A histidine in one of the target's helices, with an aspartate one turn before it and two small alanines one turn after, marked the site for this nanobody. The target was a transposase helix-turn-helix domain-containing protein from Clupeocephala, possibly just one domain of it.

Target sequence: MTLDEFETLLGRVEPLITRQDTKMRRAITARESLSLTLRFLATGETYKSLSFQYRIGATTVSDIVKHTCAALHQVLKDDFLKVRNP

Starting nanobody: EVQLLESGGGLVQAGDSLRLSCAASGRISEDYGMGWFRQAPGKEREFVAAIDFKLDVTYYADSVKGRFTISRDNAKNTVYLQMNSLKPEDTAIYYCAAARRWNFFLRDSEEGYDYWGQGTQVTVSS

Computed backbone of the complex, before any changes:
């Protein structure tokens, strides 16, 4: 995936995965969430390996992947409907 | 304003299954999320499971993964917790909670939830 393709995808998915600030925990950014998820999908790396690389808990990695994949699915489904109608 | 009413608790034996229900009254939108927490005697309330209404994604505490399933019935404004392979350690008062604006980063924290039910007792004997 090229940088331009990543930035386009990030802009579309960001409204669905953008963190809200919290006083209690630092939240991973939308960019980091998308990067981590795309890496998981492209390489099949374990959640533990991604946990080490991104310095977050393995359970949090799993939850981020699920959350971001659902957002990607929604965005891509919308594209399919638009392409079908032009 | 949302009011939450839990039901389905009771006394069961280890290995049994039980299904909790949480009926929400009032207006619910896709910005909401709902979750289950539990509190064993002498312990702090802990996260069990949550569901994000907008993306329809579920999350679980490690201690219940593979045994418990949270689900939603949009037609009835009801969320369920299917609890399988129950253990004595699952004995607790189970609380339903709802967030008006779902925040993924607070999915497992009491702070993330605005409305709470009164709780339903689940007791699992050996």
């Amino acid at each position: 995936m090229t940088l331009d393709e990543f930035e386009t995808l990030l802009g579309r998915v960001e409204p669905l995965i953008t963190r809200q600030d919290t006083k209690m925990r630092r939240a991973i950014t939308a960019r980091e969430s998308l990067s981590l998820t795309l890496r998981f999908l492209a390489t099949g790396e374990t959640y533990k390996s991604l946990s080490f690389q991104y310095r977050i808990g393995a359970t949090t990695v799993s939850d981020i992947v699920k959350h971001t994949c659902a957002a990607l699915h929604q965005v891509l489904k919308d594209d399919f409907l638009k392409v079908r109608n032009p | 304003e949302v009011q939450l009413l839990e039901s389905g608790g009771g006394l069961v034996q280890a290995g049994d299954s039980l299904r909790l229900s949480c009926a929400a009254s009032g207006r619910i939108s896709e910005d909401y999320g709902m979750g289950w927490f539990r509190q064993a005697p002498g312990k702090e309330r802990e996260f069990v499971a949550a569901i994000d209404f907008k993306l329809d994604v579920t999350y679980y505490a490690d201690s219940v993964k593979g045994r418990f399933t949270i689900s939603r019935d949009n037609a009835k404004n009801t969320v369920y917790l299917q609890m399988n392979s129950l253990k004595p350690e699952d004995t607790a008062i189970y609380y339903c909670a709802a967030a008006r604006r779902w925040n993924f980063f607070l999915r497992d924290s009491e702070e993330g939830y605005d409305y709470w039910g009164q709780g339903t007792q689940v007791t699992v004997s050996s």

The structures and binding effects here, however plausible, were computed and never measured. Numbering runs sequentially along each chain, with no antibody scheme. At the start, the nanobody's CDR2 lay against that helix, while CDR3 reached from it to a target loop around Arg19 and Arg25. Every change was to the nanobody, and each round was built on and compared with the best design so far.

Round 1 changed leucine 55 to phenylalanine, phenylalanine 105 to tyrosine and arginine 107 to valine. Leu55 in CDR2 had rested on target Ala70 and Ala71. In CDR3, Phe105 had touched target Arg19, Ala27 and Ile28, and Arg107 had formed a salt bridge with target Asp63. Our calculations indicated that the trio disfavored complex formation. No reliable pose emerged; losing the salt bridge was one possible cause.

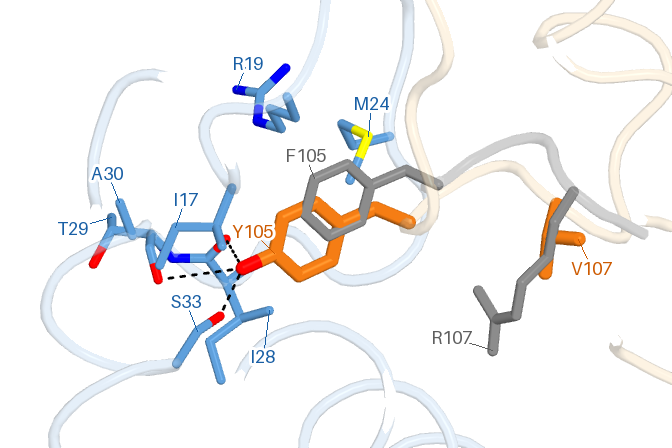
Phenylalanine 105 to tyrosine and arginine 107 to valine near target Arg19, Met24 and Ile28, with old side chains gray, new ones orange and target residues blue. These views use one predicted model apiece and draw its polar contacts as dashes; the text goes by what most predictions agree on, which may be fewer bonds.

Round 2 changed leucine 55, over the two target alanines, to tyrosine, and valine 57, against target Lys66, to isoleucine. With both introduced, the nanobody became a weaker predicted binder. Its placement was uncertain, so neither larger side chain could be singled out.

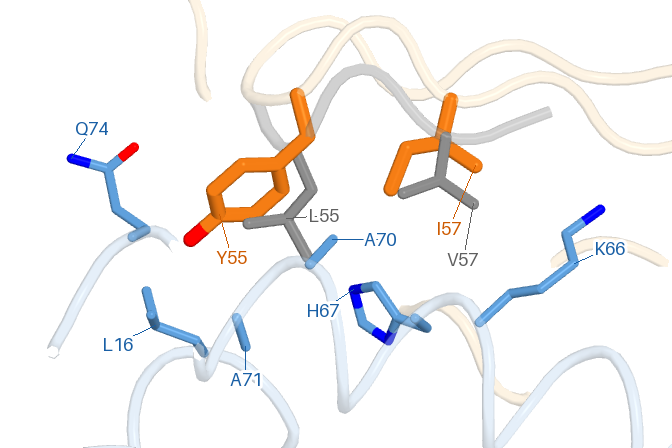
Leucine 55 to tyrosine and valine 57 to isoleucine, with target Lys66, Ala70 and Ala71.

Round 3 changed only phenylalanine 105, on the target loop, to tyrosine. Predicted binding was essentially unchanged. Tyr105 lay against target Ile17, Arg26 and Ile28 and hydrogen-bonded to Ser33 and the backbone of Thr29 and Ala30. Burying a hydroxyl costs it its bonds to water, which may have offset the gain. The change was not kept.

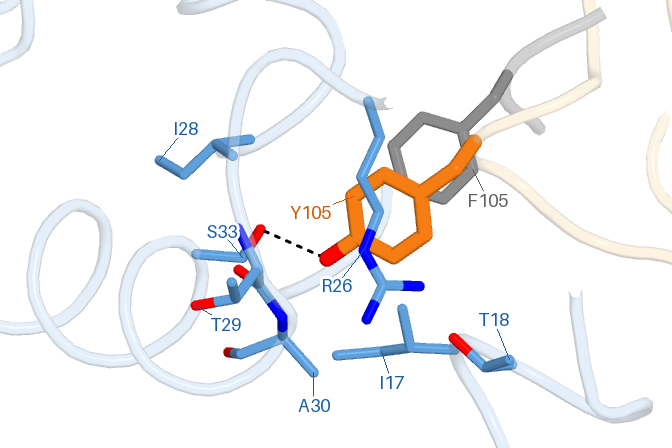
Phenylalanine 105 to tyrosine, with target Ile28, Thr29, Ala30 and Ser33.

Round 4 changed threonine 58 to arginine and phenylalanine 104 to proline. The backbone of Thr58 had hydrogen-bonded to target Lys66, and Phe104 had covered target Asp63, Ile64 and His67. Introducing the pair was predicted to lower binding. The model could not settle on a pose. Proline removes the ring and constrains the loop, though an arginine near the target lysine was also suspect.

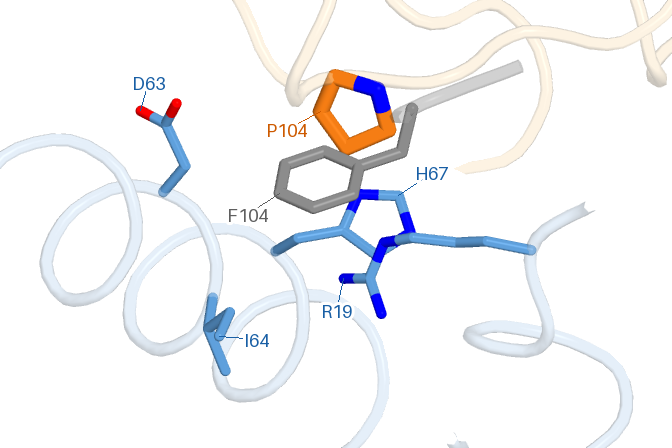
Phenylalanine 104 to proline, with target Asp63, Ile64 and His67.

Round 5 changed tyrosine 59, a CDR2 residue lying on target Asp63, to arginine. The calculations indicated that this disfavored the complex, and gave no dependable pose. A positive charge might seem suited to an aspartate, but the flat ring was probably more useful, and the nanobody's Arg107 already supplied a counter-charge.

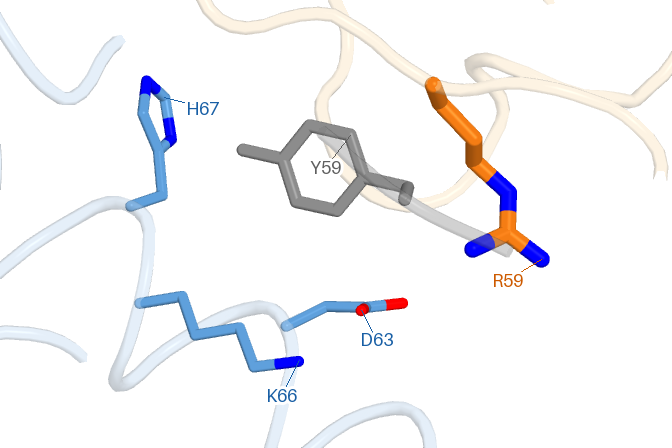
Tyrosine 59 to arginine, with target Asp63, Lys66 and His67.

Round 6 changed leucine 55 to isoleucine, beside the target alanines, and phenylalanine 104 to asparagine, beside target Ile64 and His67. The result was a weaker binder in the model, with no clear docking position. Asparagine offers little nonpolar surface, a plausible but unseparated cause.

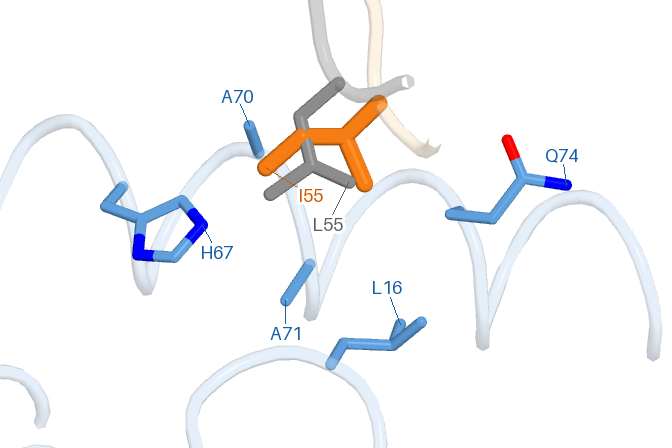
Leucine 55 to isoleucine, with target His67, Ala70 and Ala71.

Round 7 changed leucine 55, still touching just target Ala70 and Ala71, to tryptophan. The predicted effect was a large increase in binding. Trp55 kept both alanines, extended to target Leu16, His67 and Gln74, and hydrogen-bonded to Gln74. Alanines leave a shallow hollow on a helix, and the broad indole apparently filled it while offering an NH at the rim. This became the best design so far.

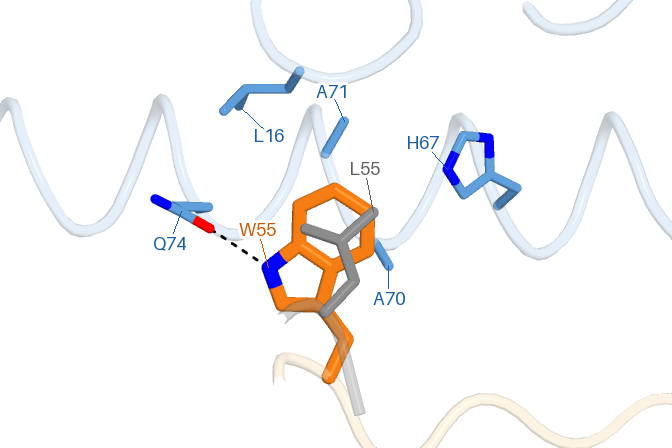
Leucine 55 to tryptophan, with target Leu16, His67, Ala70, Ala71 and Gln74.

Round 8 changed lysine 54 to arginine, threonine 58 to tryptophan and tyrosine 59 to serine. Lys54 had grazed target Leu16 and Gln74, Thr58 had its backbone bond to target Lys66, and Tyr59 had covered target Asp63. Together these were expected to lower binding sharply. No trustworthy pose remained, perhaps because of added bulk at 58 or the missing ring at 59.

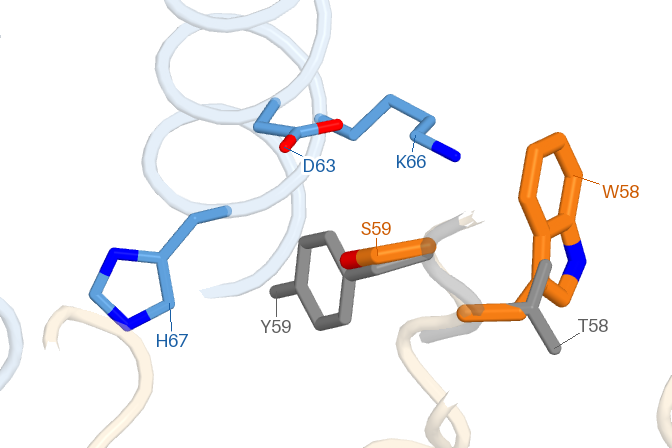
Threonine 58 to tryptophan and tyrosine 59 to serine, overlaid on the earlier design's pose near target Asp63, Lys66 and His67.

Round 9 changed threonine 58, by target Lys66, to tryptophan, asparagine 103 to glutamate and leucine 106 to arginine. In CDR3, Asn103 had brushed target Asp21 and Thr22, and Leu106 had brushed target Met24. Our calculations indicated that the set strongly disfavored complex formation. The pose was unresolved. Tryptophan 58 was shared with the previous round, but was never tested alone.

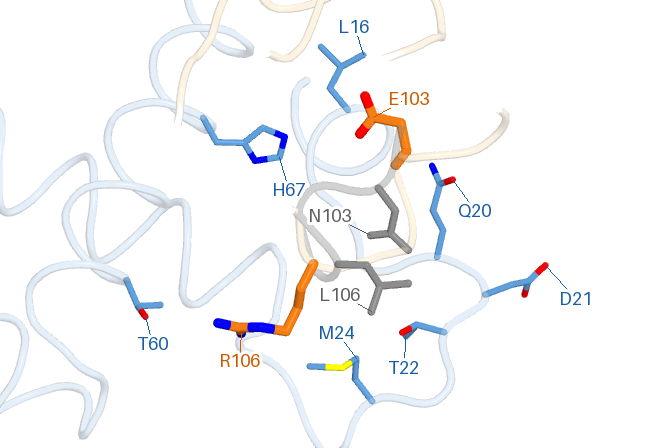
Asparagine 103 to glutamate and leucine 106 to arginine, overlaid on the earlier design's pose near target Asp21, Thr22 and Met24.

Round 10 changed phenylalanine 105, now against target Thr18, Arg19 and Ala27, to tyrosine. The nanobody became neither a tighter nor a weaker predicted binder. Tyr105 touched only target Arg26, without the hydrogen bonds of round 3, suggesting that the ring had no fixed seat. The change was dropped.

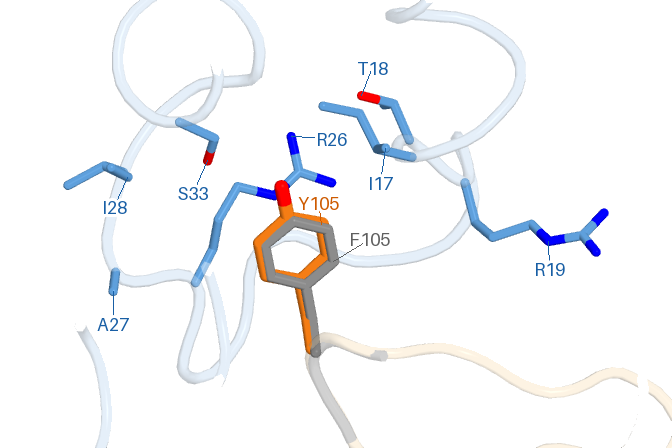
Phenylalanine 105 to tyrosine, with target Thr18, Arg19, Arg26 and Ala27.

Round 11 changed tyrosine 59 to phenylalanine, asparagine 103 to aspartate and phenylalanine 105 to tyrosine. The old residues had respectively covered target Asp63, skimmed Asp21 and Thr22, and leaned on Thr18, Arg19 and Ala27. Computed binding increased. Phe59 added target His67 to its contacts. Asp103 hydrogen-bonded to target Thr18, Thr22 and the Arg19 backbone, and formed a salt bridge with Arg19. Tyr105 made the hydrogen bonds seen in round 3. The short carboxylate may have pinned the target loop, though the credit belonged to the set. All three were carried forward.

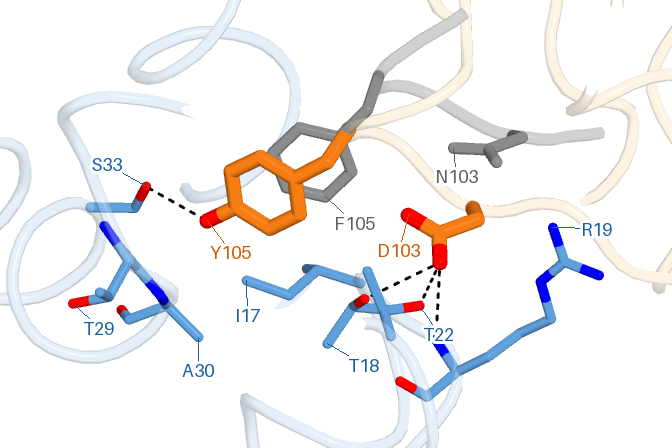
Phenylalanine 105 to tyrosine and asparagine 103 to aspartate, with target Thr18, Arg19, Thr22 and Ser33.

Round 12 changed tryptophan 55, spanning target Leu16 to Gln74 across the alanines, to tyrosine, and aspartate 103, bonded to the target loop, to proline. Introducing them was predicted to lower binding greatly. The model found no convincing arrangement, plausibly because two anchors were disturbed at once.

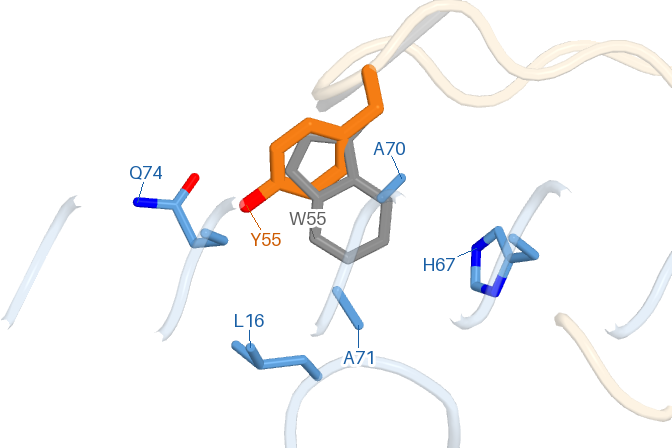
Tryptophan 55 to tyrosine, overlaid on the earlier design's pose near target Leu16, Ala70, Ala71 and Gln74.

Round 13 changed only aspartate 103, the partner of target Thr18, Arg19 and Thr22, to threonine. The calculations indicated that this heavily disfavored the complex. Thr103 made no lasting target contact. A neutral, branched side chain apparently could not replace a carboxylate that accepted several hydrogen bonds.

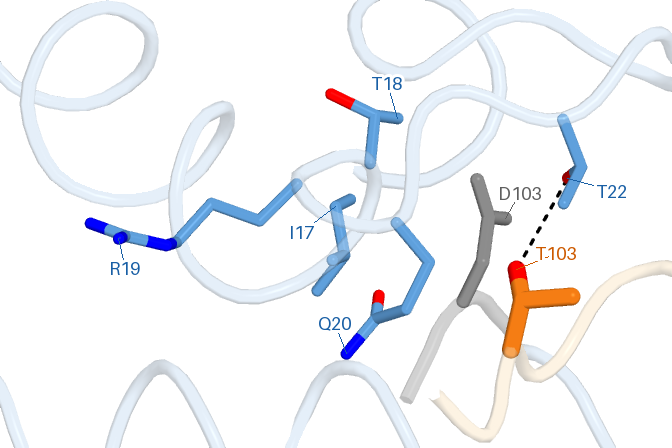
Aspartate 103 to threonine, with target Thr18, Arg19 and Thr22.

Round 14 changed phenylalanine 53 to leucine and lysine 54 to arginine, two CDR2 residues then without steady target contacts. With these in place, the nanobody became a tighter predicted binder. Leu53 stayed off the target, but Arg54 hydrogen-bonded to the backbone of target Leu16, and the nanobody's Asp52 and Trp102 gained contact with target His67. Arginine's reach or a resettled loop could have been responsible. Both changes were kept.

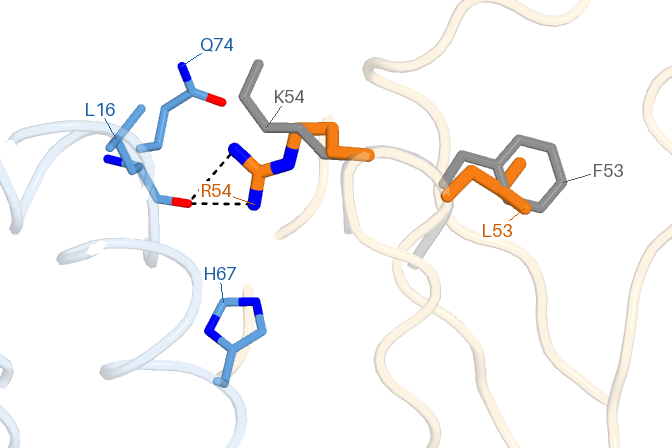
Lysine 54 to arginine and phenylalanine 53 to leucine, with target Leu16, His67 and Gln74.

Round 15 changed aspartate 52 to serine, arginine 54 to valine and alanine 99 to lysine. Asp52 had hydrogen-bonded to target His67 and Arg54 to the target Leu16 backbone, while Ala99 in CDR3 had no steady contact. The predicted effect was a large decrease in binding, with no credible pose. Shortening two hydrogen-bonding side chains was a likely contributor.

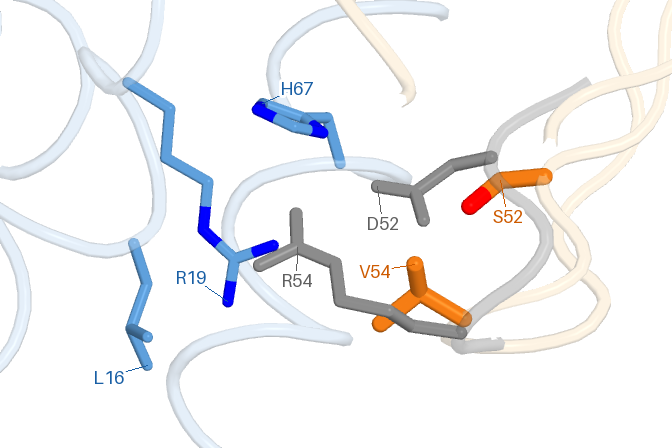
Arginine 54 to valine and aspartate 52 to serine, with target Leu16, Arg19 and His67.

Round 16 changed aspartate 103, now hydrogen-bonded to target Thr18 and the Arg19 backbone, to glutamine. This was expected to lower binding steeply, and the pose became uncertain. Together with the threonine result, it suggested that polarity was not enough without aspartate's charge or shape.

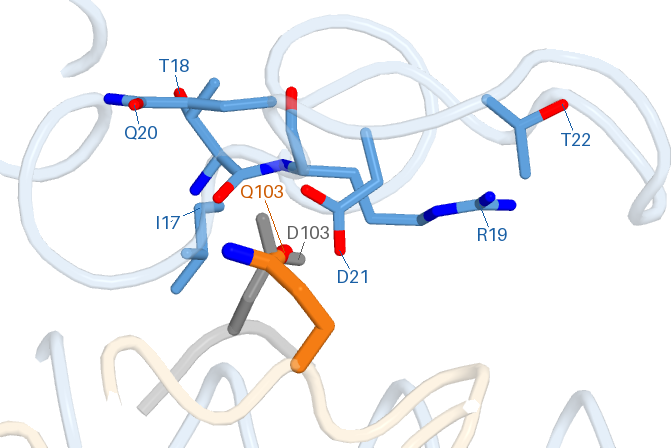
Aspartate 103 to glutamine, with target Thr18, Arg19 and Thr22.

Round 17 changed tyrosine 105 to tryptophan and glycine 112, in CDR3, to isoleucine. Tyr105 had nestled by target Ile17 and Ile28 with its hydrogen bonds intact, and the Gly112 backbone had bonded to target Arg19. Our calculations indicated that the pair was roughly neutral toward complex formation. Those hydrogen bonds disappeared, but Trp105 lay against target Arg26, Ala27, Ile28 and Ile64, and the nanobody's Arg101 gained a salt bridge to target Asp21. Gains and losses seemed to cancel, and neither change was kept.

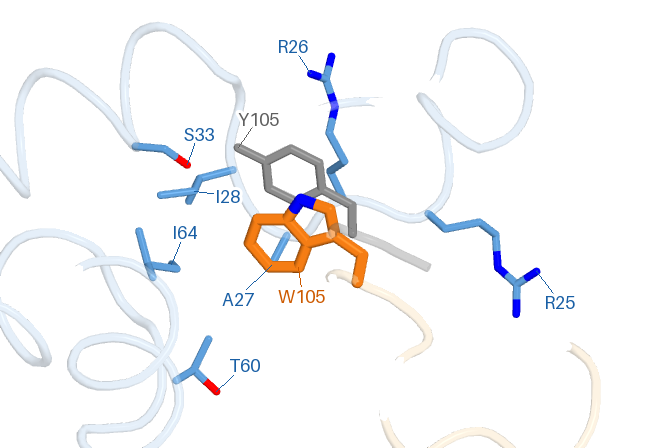
Tyrosine 105 to tryptophan, with target Arg26, Ala27, Ile28 and Ile64.

Round 18 changed tryptophan 55 to leucine and tyrosine 105 to phenylalanine. Trp55 had covered the alanine patch and bonded to target Gln74, and Tyr105 had bonded to target Ser33 and the nearby backbone. The nanobody became a weaker predicted binder. Leu55 lost target Gln74, Phe105 touched only target Ile28, and the nanobody's Arg54 and Asp103 lost their bonds to target backbone. The smaller side chains probably loosened both ends of the interface.

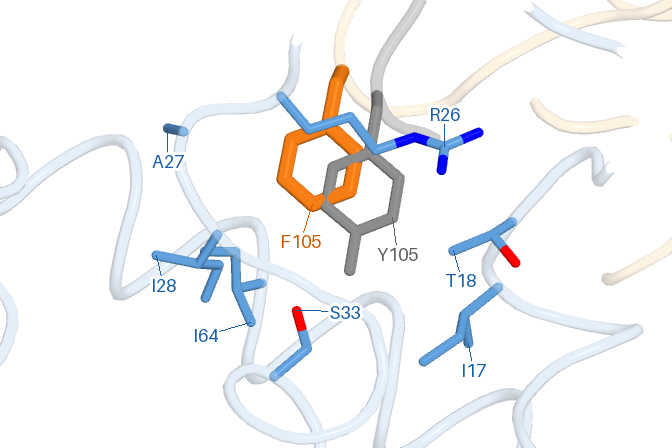
Tyrosine 105 to phenylalanine, with target Ile17, Ile28 and Ser33.

The best design overall came from round 14, carrying Leu53, Arg54, Trp55, Phe59, Asp103 and Tyr105. It was predicted to bind far better than the start, with moderate confidence in the modelled interface.

Final nanobody: EVQLLESGGGLVQAGDSLRLSCAASGRISEDYGMGWFRQAPGKEREFVAAIDLRWDVTFYADSVKGRFTISRDNAKNTVYLQMNSLKPEDTAIYYCAAARRWDFYLRDSEEGYDYWGQGTQVTVSS

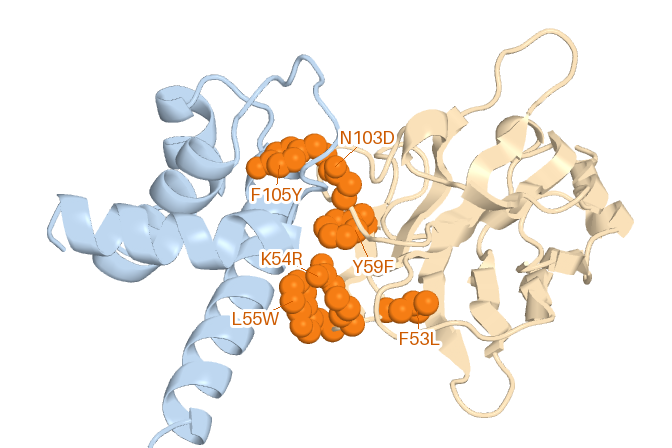
The final complex, with the target pale blue, the nanobody pale orange and side chains that differ from the start as orange spheres.

The predictions favored two anchors most clearly: tryptophan at nanobody position 55, over target Ala70 and Ala71, and aspartate at 103, against target Thr18 and Arg19. Between them, they favored rings at 59 and 104 around target Asp63 and His67, although 104 was never changed alone. Less directly, they supported Asp52 bonding to target His67, Arg54 reaching the target Leu16 backbone and Arg107 pairing with target Asp63. Position 105 accepted several aromatics, with tyrosine adding hydrogen bonds but no predicted gain by itself. The clearest things to avoid were threonine or glutamine at 103 and arginine at 59. Large side chains at 58 and smaller ones at 55 or 104 also fared poorly in the predictions, though only alongside other changes.